The target is 2-iminobutanoate/2-iminopropanoate deaminase.

Target sequence: MSSLIRKVISTAKAPGAIGPYSQAVLVDRTLYISGQIGMNPSSGQLVPGGVTEEANQALKNMGEILKAAGCDFTNVVKTTVLLADINDFNTVNEIYKQYFKSSFPARAAYQVAALPKGGRVEIEAVAVQGPLTTA

Starting antibody Fv, numbered sequentially along each chain: VH: EVQLVQSGAEVKKPGSSVKVSCKASGYDAVNNLFSWVRQAPGQGLEWMGEINILNGKAYYAQKFQGRVTITADESTSTAYMELSSLRSEDTAVYYCARFFAVDGSVSTYWGQGTLVTVSS VL: NFMLTQPHSVSESPGKTVTISCTRSSGSILDDPVQWYQQRPGSAPTTVIYRSNKRPSGVPDRFSGSIDSSSNSASLTISGLKTEDEADYYCQSDDSSNNIEVFGGGTKLTVL

Predicted structure:
């Protein structure tokens, strides 16, 4: 029985880790992606424009992490959407479906007490390296 | 420590092909993108293309489309760049570069370069 | 596609400060992080700035990177110039829409 290899996945094109975590960790073919907020990787600040712009930036950051692991959004099988205000859910959905167009991931979405840097949305994901086929 | 080691210098005739290798080694070298960049004598850096070694997907600069093929071997963490129909203006140092993370720091590392000389 | 424009050369005396600019022709400089590479004669490039303003381990803190959205540019600033800083410097950013990397034309720094 062979051991599984644990790999740290990282890209300069997404915000760097600012604490004791990795941008993503790959074990076997499963990629665990840290929660992404609407932080611009060049400035290190939340993007202006509220939850809409923050959701777009968070998913853009996730996309760069996916690319670094040889994946794209079609490899994502699970997401968790953390909201500062549950009433933003429909707004976040409109951005979300620009990135997840088919074979939608399983999803949890819920309101939290607070998000890092006073953000309005955070999205974490689990992906599986391809190729994947749909049964 | 991450190291990128490239194959040795080559002398080629016009019309031939060259294939340069780039092997990544070192602790926790998990970023899978290899970029290829060349530098003609006295000139700046010119991006040629990149490949993700996990899925084999490559992207090429338009200038080189049709003449360059970038491939990879995931099991050896090695990328290859093959340039065909060589001309004298292809004389350059060819570099590979790779992104990685160490101790929470993120950087791009460069290979030592491979001189390819195209002369009759 | 966008271009990154750098001055061809800059010079400054030891101990002084120099700033090398990198101007993006279209789209926002904030859209894609900027890297800076140093290349000494006869050597491979090395990274001195990544993610627009971060230093890799081992790069002296007198090297700094910045972004100015109003001029749509990035800058590499080297303070306390030393003779070993004499090199060519390149900025680089991605064109994410086209999955290509874009390099500036390079800047030759002379320390006199």
């Amino acid at each position: 029985m062979s051991s599984l290899i644990r790999k740290v996945i990282s890209t300069a094109k997404a915000p760097g880790a600012i604490g004791p975590y990795s941008q993503a960790v790959l074990v076997d073919r499963t990629l665990y992606i840290s929660g992404q907020i609407g932080m611009n990787p060049s400035s290190g600040q939340l993007v202006p424009g509220g939850v809409t712009e923050e959701a777009n930036q968070a998913l853009k950051n996730m996309g760069e992490i996916l690319k670094a692991a040889g994946c794209d959004f079609t490899n994502v099988v699970k997401t968790t959407v953390l909201l500062a205000d549950i009433n933003d859910f429909n707004t976040v959905n409109e951005i979300y479906k620009q990135y997840f167009k088919s074979s939608f991931p399983a999803r949890a979405a819920y309101q939290v007490a607070a998000l890092p840097k006073g953000g309005r949305v955070e999205i974490e994901a689990v992906a599986v390296q391809g190729p994947l086929t749909t049964a | 420590e991450v190291q990128l080691v490239q194959s040795g210098a080559e002398v080629k005739k016009p019309g031939s092909s060259v294939k340069v290798s780039c092997k990544a080694s070192g602790y926790d070298a998990v970023n899978n993108l290899f970029s290829w960049v060349r530098q003609a004598p006295g000139q700046g850096l010119e991006w040629m293309g990149e490949i993700n070694i996990l899925n084999g997907k490559a992207y090429y600069a338009q200038k080189f489309q049709g003449r360059v093929t970038i491939t990879a071997d995931e099991s050896t963490s090695t990328a290859y760049m093959e340039l065909s129909s060589l001309r004298s203006e292809d004389t350059a140092v060819y570099y590979c570069a790779r992104f990685f993370a160490v101790d929470g720091s993120v950087s791009t590392y460069w290979g030592q370069g491979t001189l390819v000389t195209v002369s009759s | 596609n966008f271009m990154l424009t750098q001055p061809h050369s800059v010079s400054e005396s030891p101990g002084k400060t120099v700033t090398i600019s990198c101007t993006r022709s279209s789209g926002s400089i904030l859209d894609d992080p900027v890297q800076w590479y140093q290349q000494r004669p006869g050597s491979a490039p090395t990274t001195v700035i990544y993610r627009s303003n971060k230093r890799p381990s081992g790069v002296p803190d007198r090297f700094s990177g910045s972004i100015d959205s109003s001029s749509n540019s990035a800058s590499l600033t080297i303070s306390g110039l030393k003779t070993e800083d004499e090199a060519d410097y390149y900025c680089q950013s991605d064109d994410s829409s086209n999955n290509i990397e874009v390099f500036g034309g390079g800047t030759k720094l002379t320390v006199l």

All structures and binding outcomes here are predictions, with no measurements behind them.

## Light D94Q

The first swap is D94Q in light CDR-L3, and the modelled interaction gets much weaker. Light Asp94 lies against target Lys13 and forms a salt bridge with it. Glutamine is polar but neutral, so the lost charge pair is the likely cause, although the mutant cannot be placed reliably on the target. The starting design remains the running best.

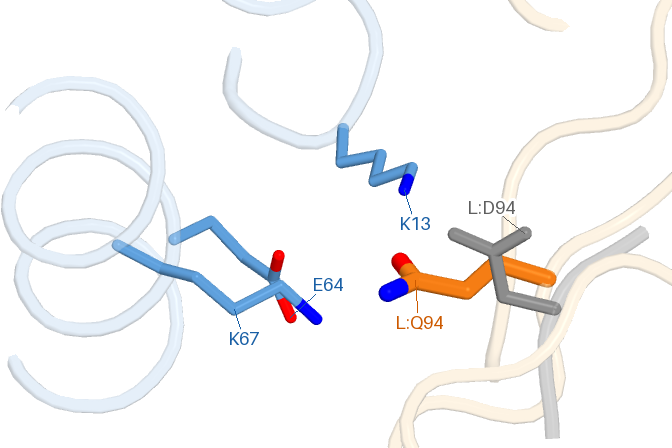
Light D94Q near target Lys13, Glu64 and Lys67, with the old side chain gray, the new one orange and target residues blue. Only one of the repeated predictions is pictured each time, with dashes for its possible hydrogen bonds; a bond that most other predictions lack is treated as absent in the text.

## Heavy A101R

A101R in heavy CDR-H3 is expected to reduce affinity. Heavy Ala101 only grazes target Ser10, and the arginine mutant has no dependable binding geometry. With so little contact to lose, the cost may come from accommodating a long, charged side chain. Alanine stays.

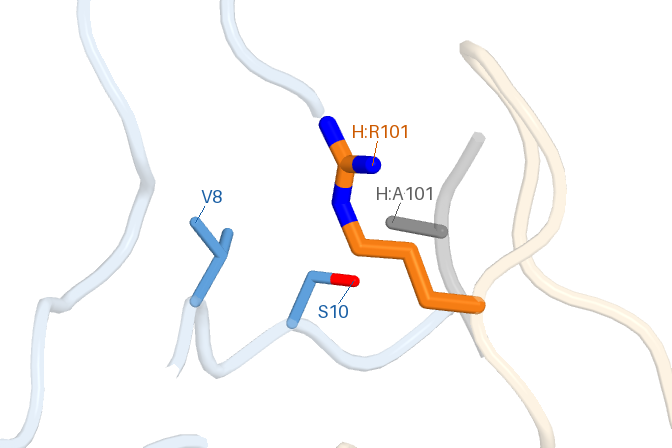
Heavy A101R beside target Val8 and Ser10.

## Heavy V30G

With V30G in heavy CDR-H1, the modelled interface improves. Heavy Val30 merely brushes target Val8 and Ile9, whereas glycine makes a backbone-to-backbone hydrogen bond with Val8, in a target strand. Heavy Asn32 also gains a hydrogen bond to target Lys7, while heavy Val106 loses its packing against target Ala12. Removing the branched side chain probably lets the loop settle against the strand. This mutant becomes the running best.

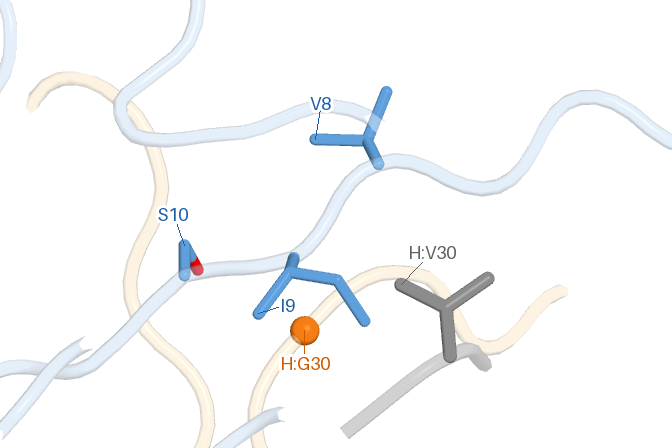
Heavy V30G near target Val8, Ile9 and Ser10, with the old binder laid onto the new pose.

## Heavy N32H

In the same loop, heavy N32H leaves predicted affinity about the same. Asparagine's hydrogen bond to target Lys7 gives way to glancing contacts with target Lys7, Ile9 and Ala68. New packing may compensate, as heavy Ala29 meets target Val8 and heavy Phe99 meets target Ser10 and Thr11. The swap is not kept.

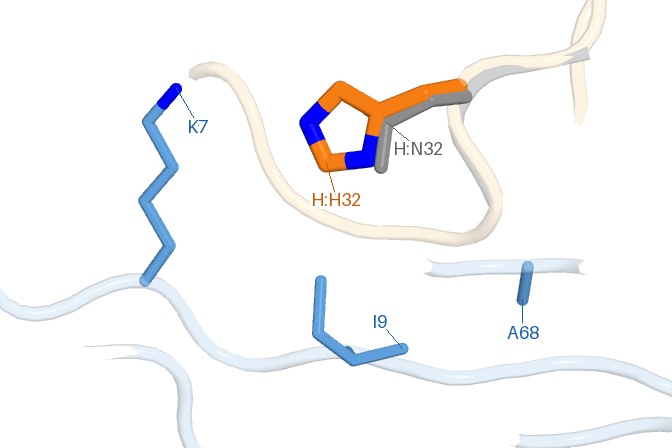
Heavy N32H with target Lys7, Ile9 and Ala68.

## Light R51I

The modelled interface deteriorates sharply with R51I in light CDR-L2. Light Arg51 hydrogen-bonds to the backbone of target Thr11 and Ala14 and rests against target Ala12. Isoleucine's side chain cannot make such bonds, which plausibly explains why no convincing complex emerges. The running best keeps arginine.

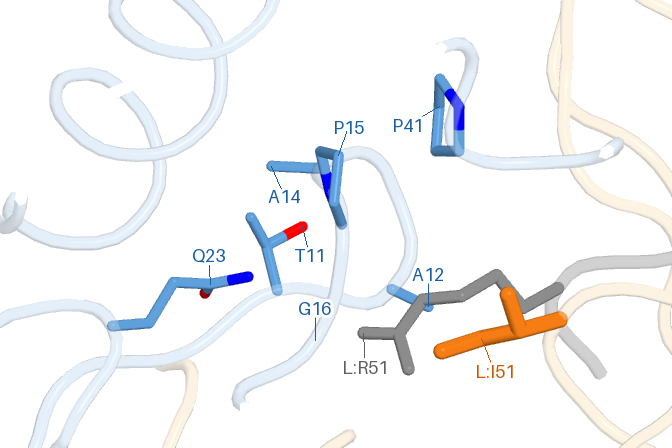
Light R51I beside target Thr11, Ala12, Ala14 and Pro41.

## Light R51Q

Light R51Q, at the same position, leaves the modelled interaction essentially unchanged. Glutamine hydrogen-bonds to the target backbone at Ala12 and Ala14, instead of Thr11 and Ala14, and preserves the packing against Ala12. Taken with the isoleucine mutant, this suggests that donating hydrogen bonds matters more here than positive charge. Arginine is still carried forward.

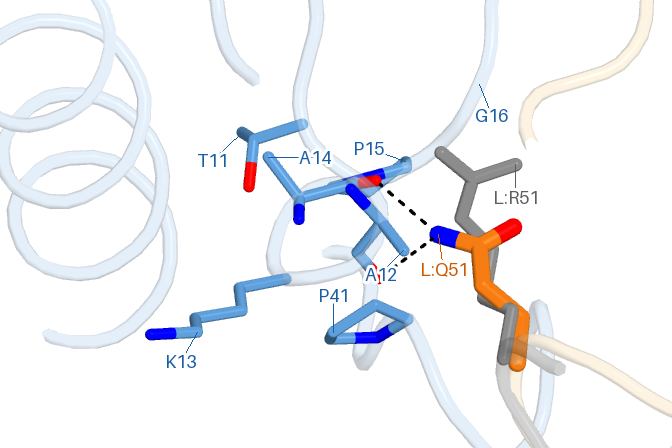
Light R51Q beside target Thr11, Ala12, Lys13 and Ala14.

## Light P33T

P33T in light CDR-L1 has little effect on predicted affinity. Light Pro33 sits against target Lys13 and Pro41. Threonine instead packs with target Pro41 and Ser42 and hydrogen-bonds to the backbone of target Ala12, while heavy Asn32 loses its bond to target Lys7. Gains and losses appear to cancel, and proline stays.

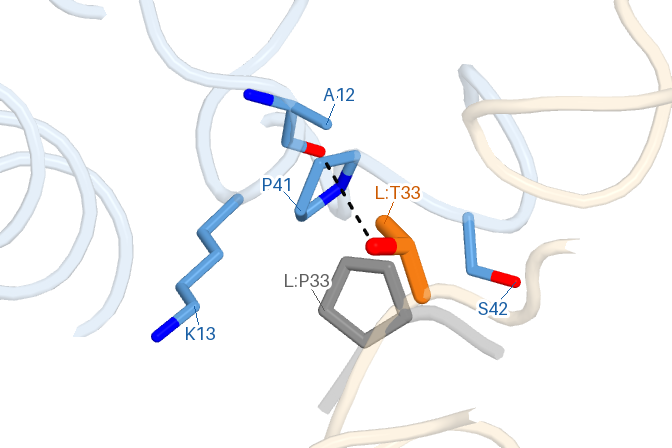
Light P33T among target Ala12, Lys13, Pro41 and Ser42.

## Light N53K

The swap N53K in light CDR-L2 is expected to enhance affinity. Light Asn53 makes only marginal contact with target Ser42, and lysine just skims target Ser42 and Ser43. These contacts do not explain the gain. The swap joins heavy V30G in the running best.

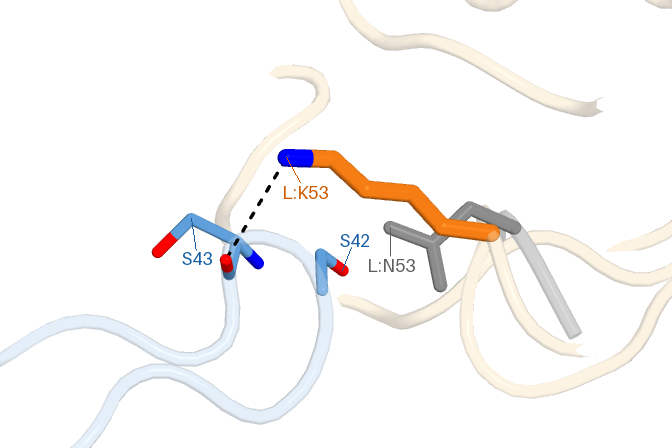
Light N53K next to target Ser42 and Ser43.

## Heavy G30T

With heavy G30T, the modelled interaction gets weaker. In the model of the current running best, heavy Gly30 only lightly touches target Val8, Ile9 and Ser10. Threonine makes a backbone hydrogen bond with target Val8, but neighbouring heavy Asn31 loses its own with target Ser10. Threonine and valine both branch at the beta carbon and both fare worse than glycine, so that shape may hinder the loop's fit along the target. Glycine is retained.

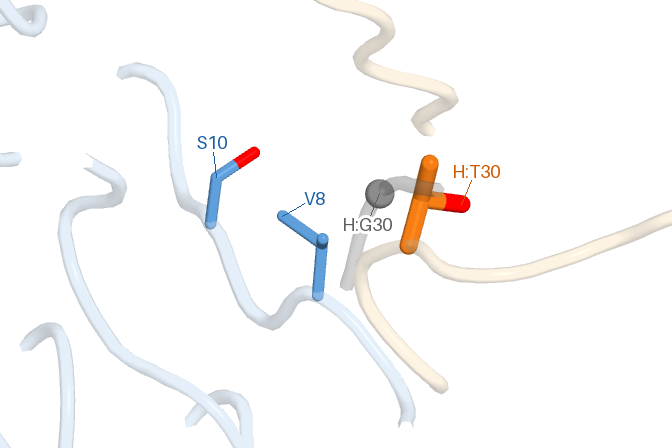
Heavy G30T beside target Val8 and Ser10.

## Heavy D103N

Predicted affinity holds steady with D103N in heavy CDR-H3. Heavy Asp103 scarcely reaches target Ala17, and asparagine has no persistent partner on the target. Elsewhere, heavy Asn32 trades its hydrogen bond with target Lys7 for one to the backbone of target Ala68. Light Arg51 adds a bond to the backbone of target Ala12 and packing against target Pro41. Heavy position 103 seems peripheral, and the swap is set aside.

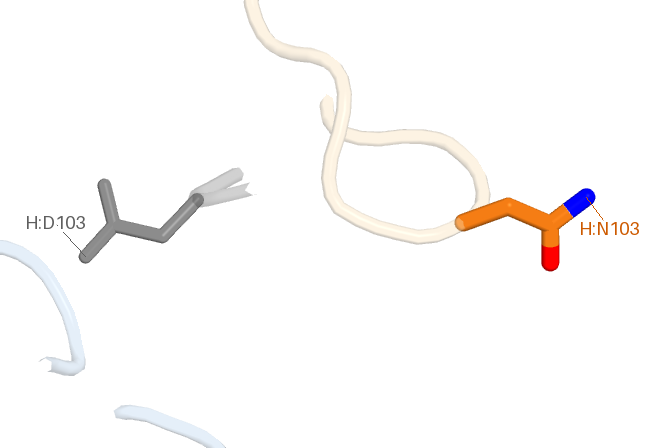
Heavy D103N, with the old binder laid onto the new pose and no target residue close enough to be drawn.

## Heavy F99E

F99E in heavy CDR-H3 makes the modelled interaction much stronger. Heavy Phe99 has no stable contact with the target in the running best. Glutamate forms a salt bridge with target Lys13, hydrogen-bonds to target Thr11 and the backbone of target Ala12, and packs against that alanine. A carboxylate seems to suit this loop because it can pair with a positive charge and with hydrogen-bond donors that a phenyl ring serves poorly.

Heavy CDR-H1 gains hydrogen bonds too: its Gly30 and Asn32 bond backbone to backbone with target Ser10 and Ala68, respectively, and its Asn31 bonds to target Thr11. This mutant becomes the running best.

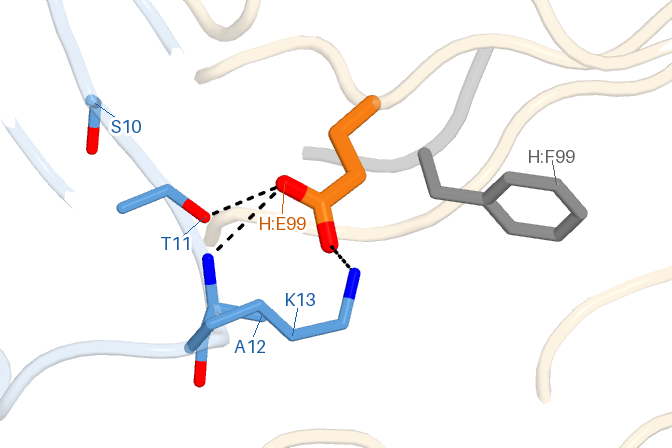
Heavy F99E with target Ser10, Thr11, Ala12 and Lys13.

## Light S96D

S96D in light CDR-L3 leaves the modelled interface about as favorable as before. Light Ser96 has only faint contact with target Lys60 and Glu64, and aspartate brings a negative charge close to that glutamate. Meanwhile, light Asp94 is no longer close to target Glu64, and light Asn99 loses its hydrogen bond to target Lys67. One repulsion may simply replace another. Serine stays.

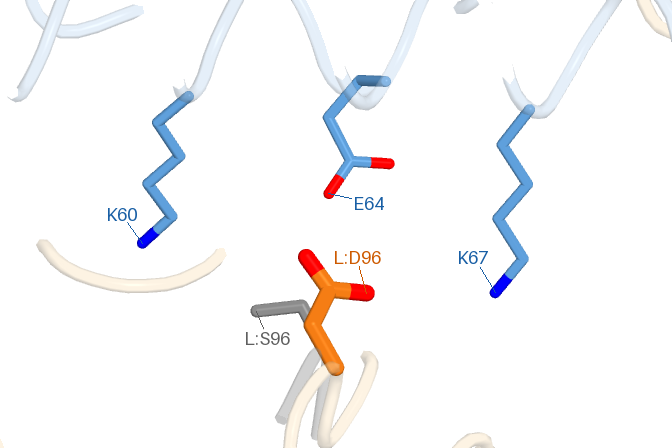
Light S96D near target Lys60, Glu64 and Lys67.

## Light P33W

Light P33W is expected to reduce affinity greatly. Where proline fits against target Lys13 and Pro41, the tryptophan mutant yields no trustworthy bound structure. Since threonine is tolerated here, the likelier problem is the bulk of the indole ring rather than the loss of proline. The running best is unchanged.

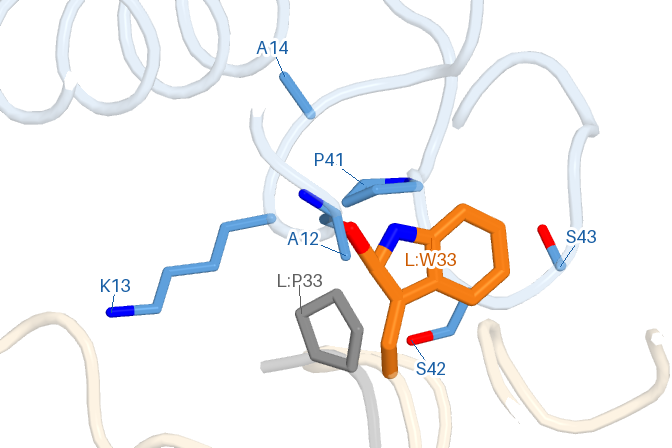
Light P33W among target Ala12, Lys13, Pro41 and Ser42.

## Heavy L33I

L33I in heavy CDR-H1 makes no appreciable difference to predicted affinity. Both leucine and isoleucine lie against target Lys67, suggesting that either aliphatic shape serves. Heavy Asn31 loses its hydrogen bond to target Thr11 and heavy Val106 its packing with target Ser10, without evident cost. Leucine is kept.

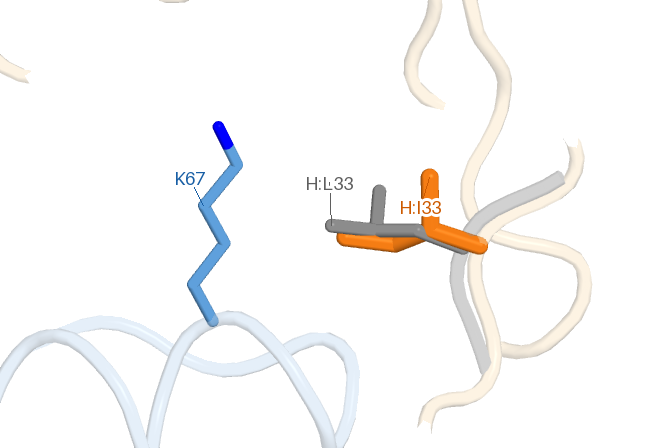
Heavy L33I beside target Lys67.

## Heavy V106K

With V106K in heavy CDR-H3, the modelled interface deteriorates. Lysine preserves valine's packing against target Ser10, Thr11 and Ala12 and adds a hydrogen bond to that serine. Heavy Asn31 and Glu99 gain packing with target Thr11, and heavy Glu74 forms a salt bridge with target Lys7.

However, heavy Gly30 and Asn32 lose their backbone-to-backbone bonds with target Val8 and Ala68, and heavy Asn31 loses its bond to target Thr11. The disturbance to CDR-H1 apparently outweighs the gains, so valine remains.

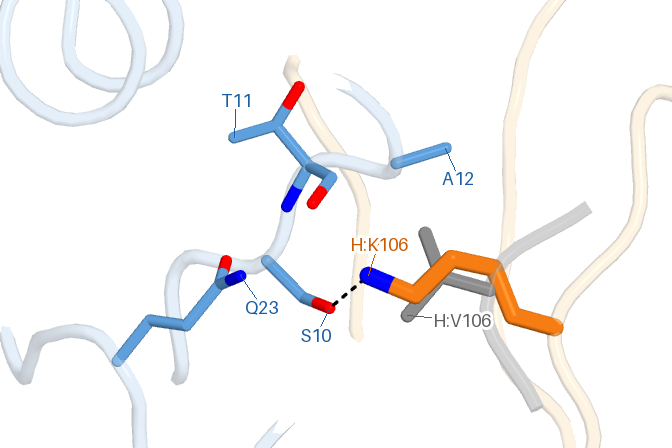
Heavy V106K with target Ser10, Thr11, Ala12 and Gln23.

## What the predictions favor

The best design overall carries heavy V30G, heavy F99E and light N53K. Its interface is modelled with confidence, and its predicted interaction is much stronger than that of the starting design.

Final sequence: VH: EVQLVQSGAEVKKPGSSVKVSCKASGYDAGNNLFSWVRQAPGQGLEWMGEINILNGKAYYAQKFQGRVTITADESTSTAYMELSSLRSEDTAVYYCAREFAVDGSVSTYWGQGTLVTVSS VL: NFMLTQPHSVSESPGKTVTISCTRSSGSILDDPVQWYQQRPGSAPTTVIYRSKKRPSGVPDRFSGSIDSSSNSASLTISGLKTEDEADYYCQSDDSSNNIEVFGGGTKLTVL

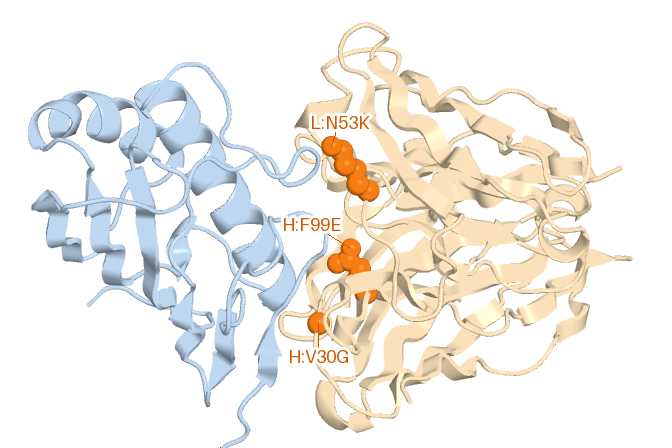
The whole final complex, with the target pale blue, the binder pale orange and the side chains that differ from the start as orange spheres.

The predictions favor polar partners around the target loop from Ser10 to Ala14. Acidic side chains at heavy 99 and light 94 pair with target Lys13, while a hydrogen-bond donor at light 51, arginine or glutamine, engages the loop's backbone. Compact residues supply the packing: valine at heavy 106 and proline or threonine at light 33.

Glycine is preferred at heavy 30, where CDR-H1 bonds to the backbone of target Val8 and Ser10. Target Lys67 is met by the negative charge of heavy Glu50 and by leucine or isoleucine at heavy 33. Heavy Asn52 and Asn55 bond to the nearby target backbone, although they and heavy Glu50 are not varied here. Lysine is favored at light 53, for reasons the contacts leave open.

The models argue against neutralizing light 94, and against a hydrophobic side chain at light 51, a bulky ring at light 33 or heavy 99, beta branching at heavy 30, and long, positively charged side chains at heavy 101 or 106.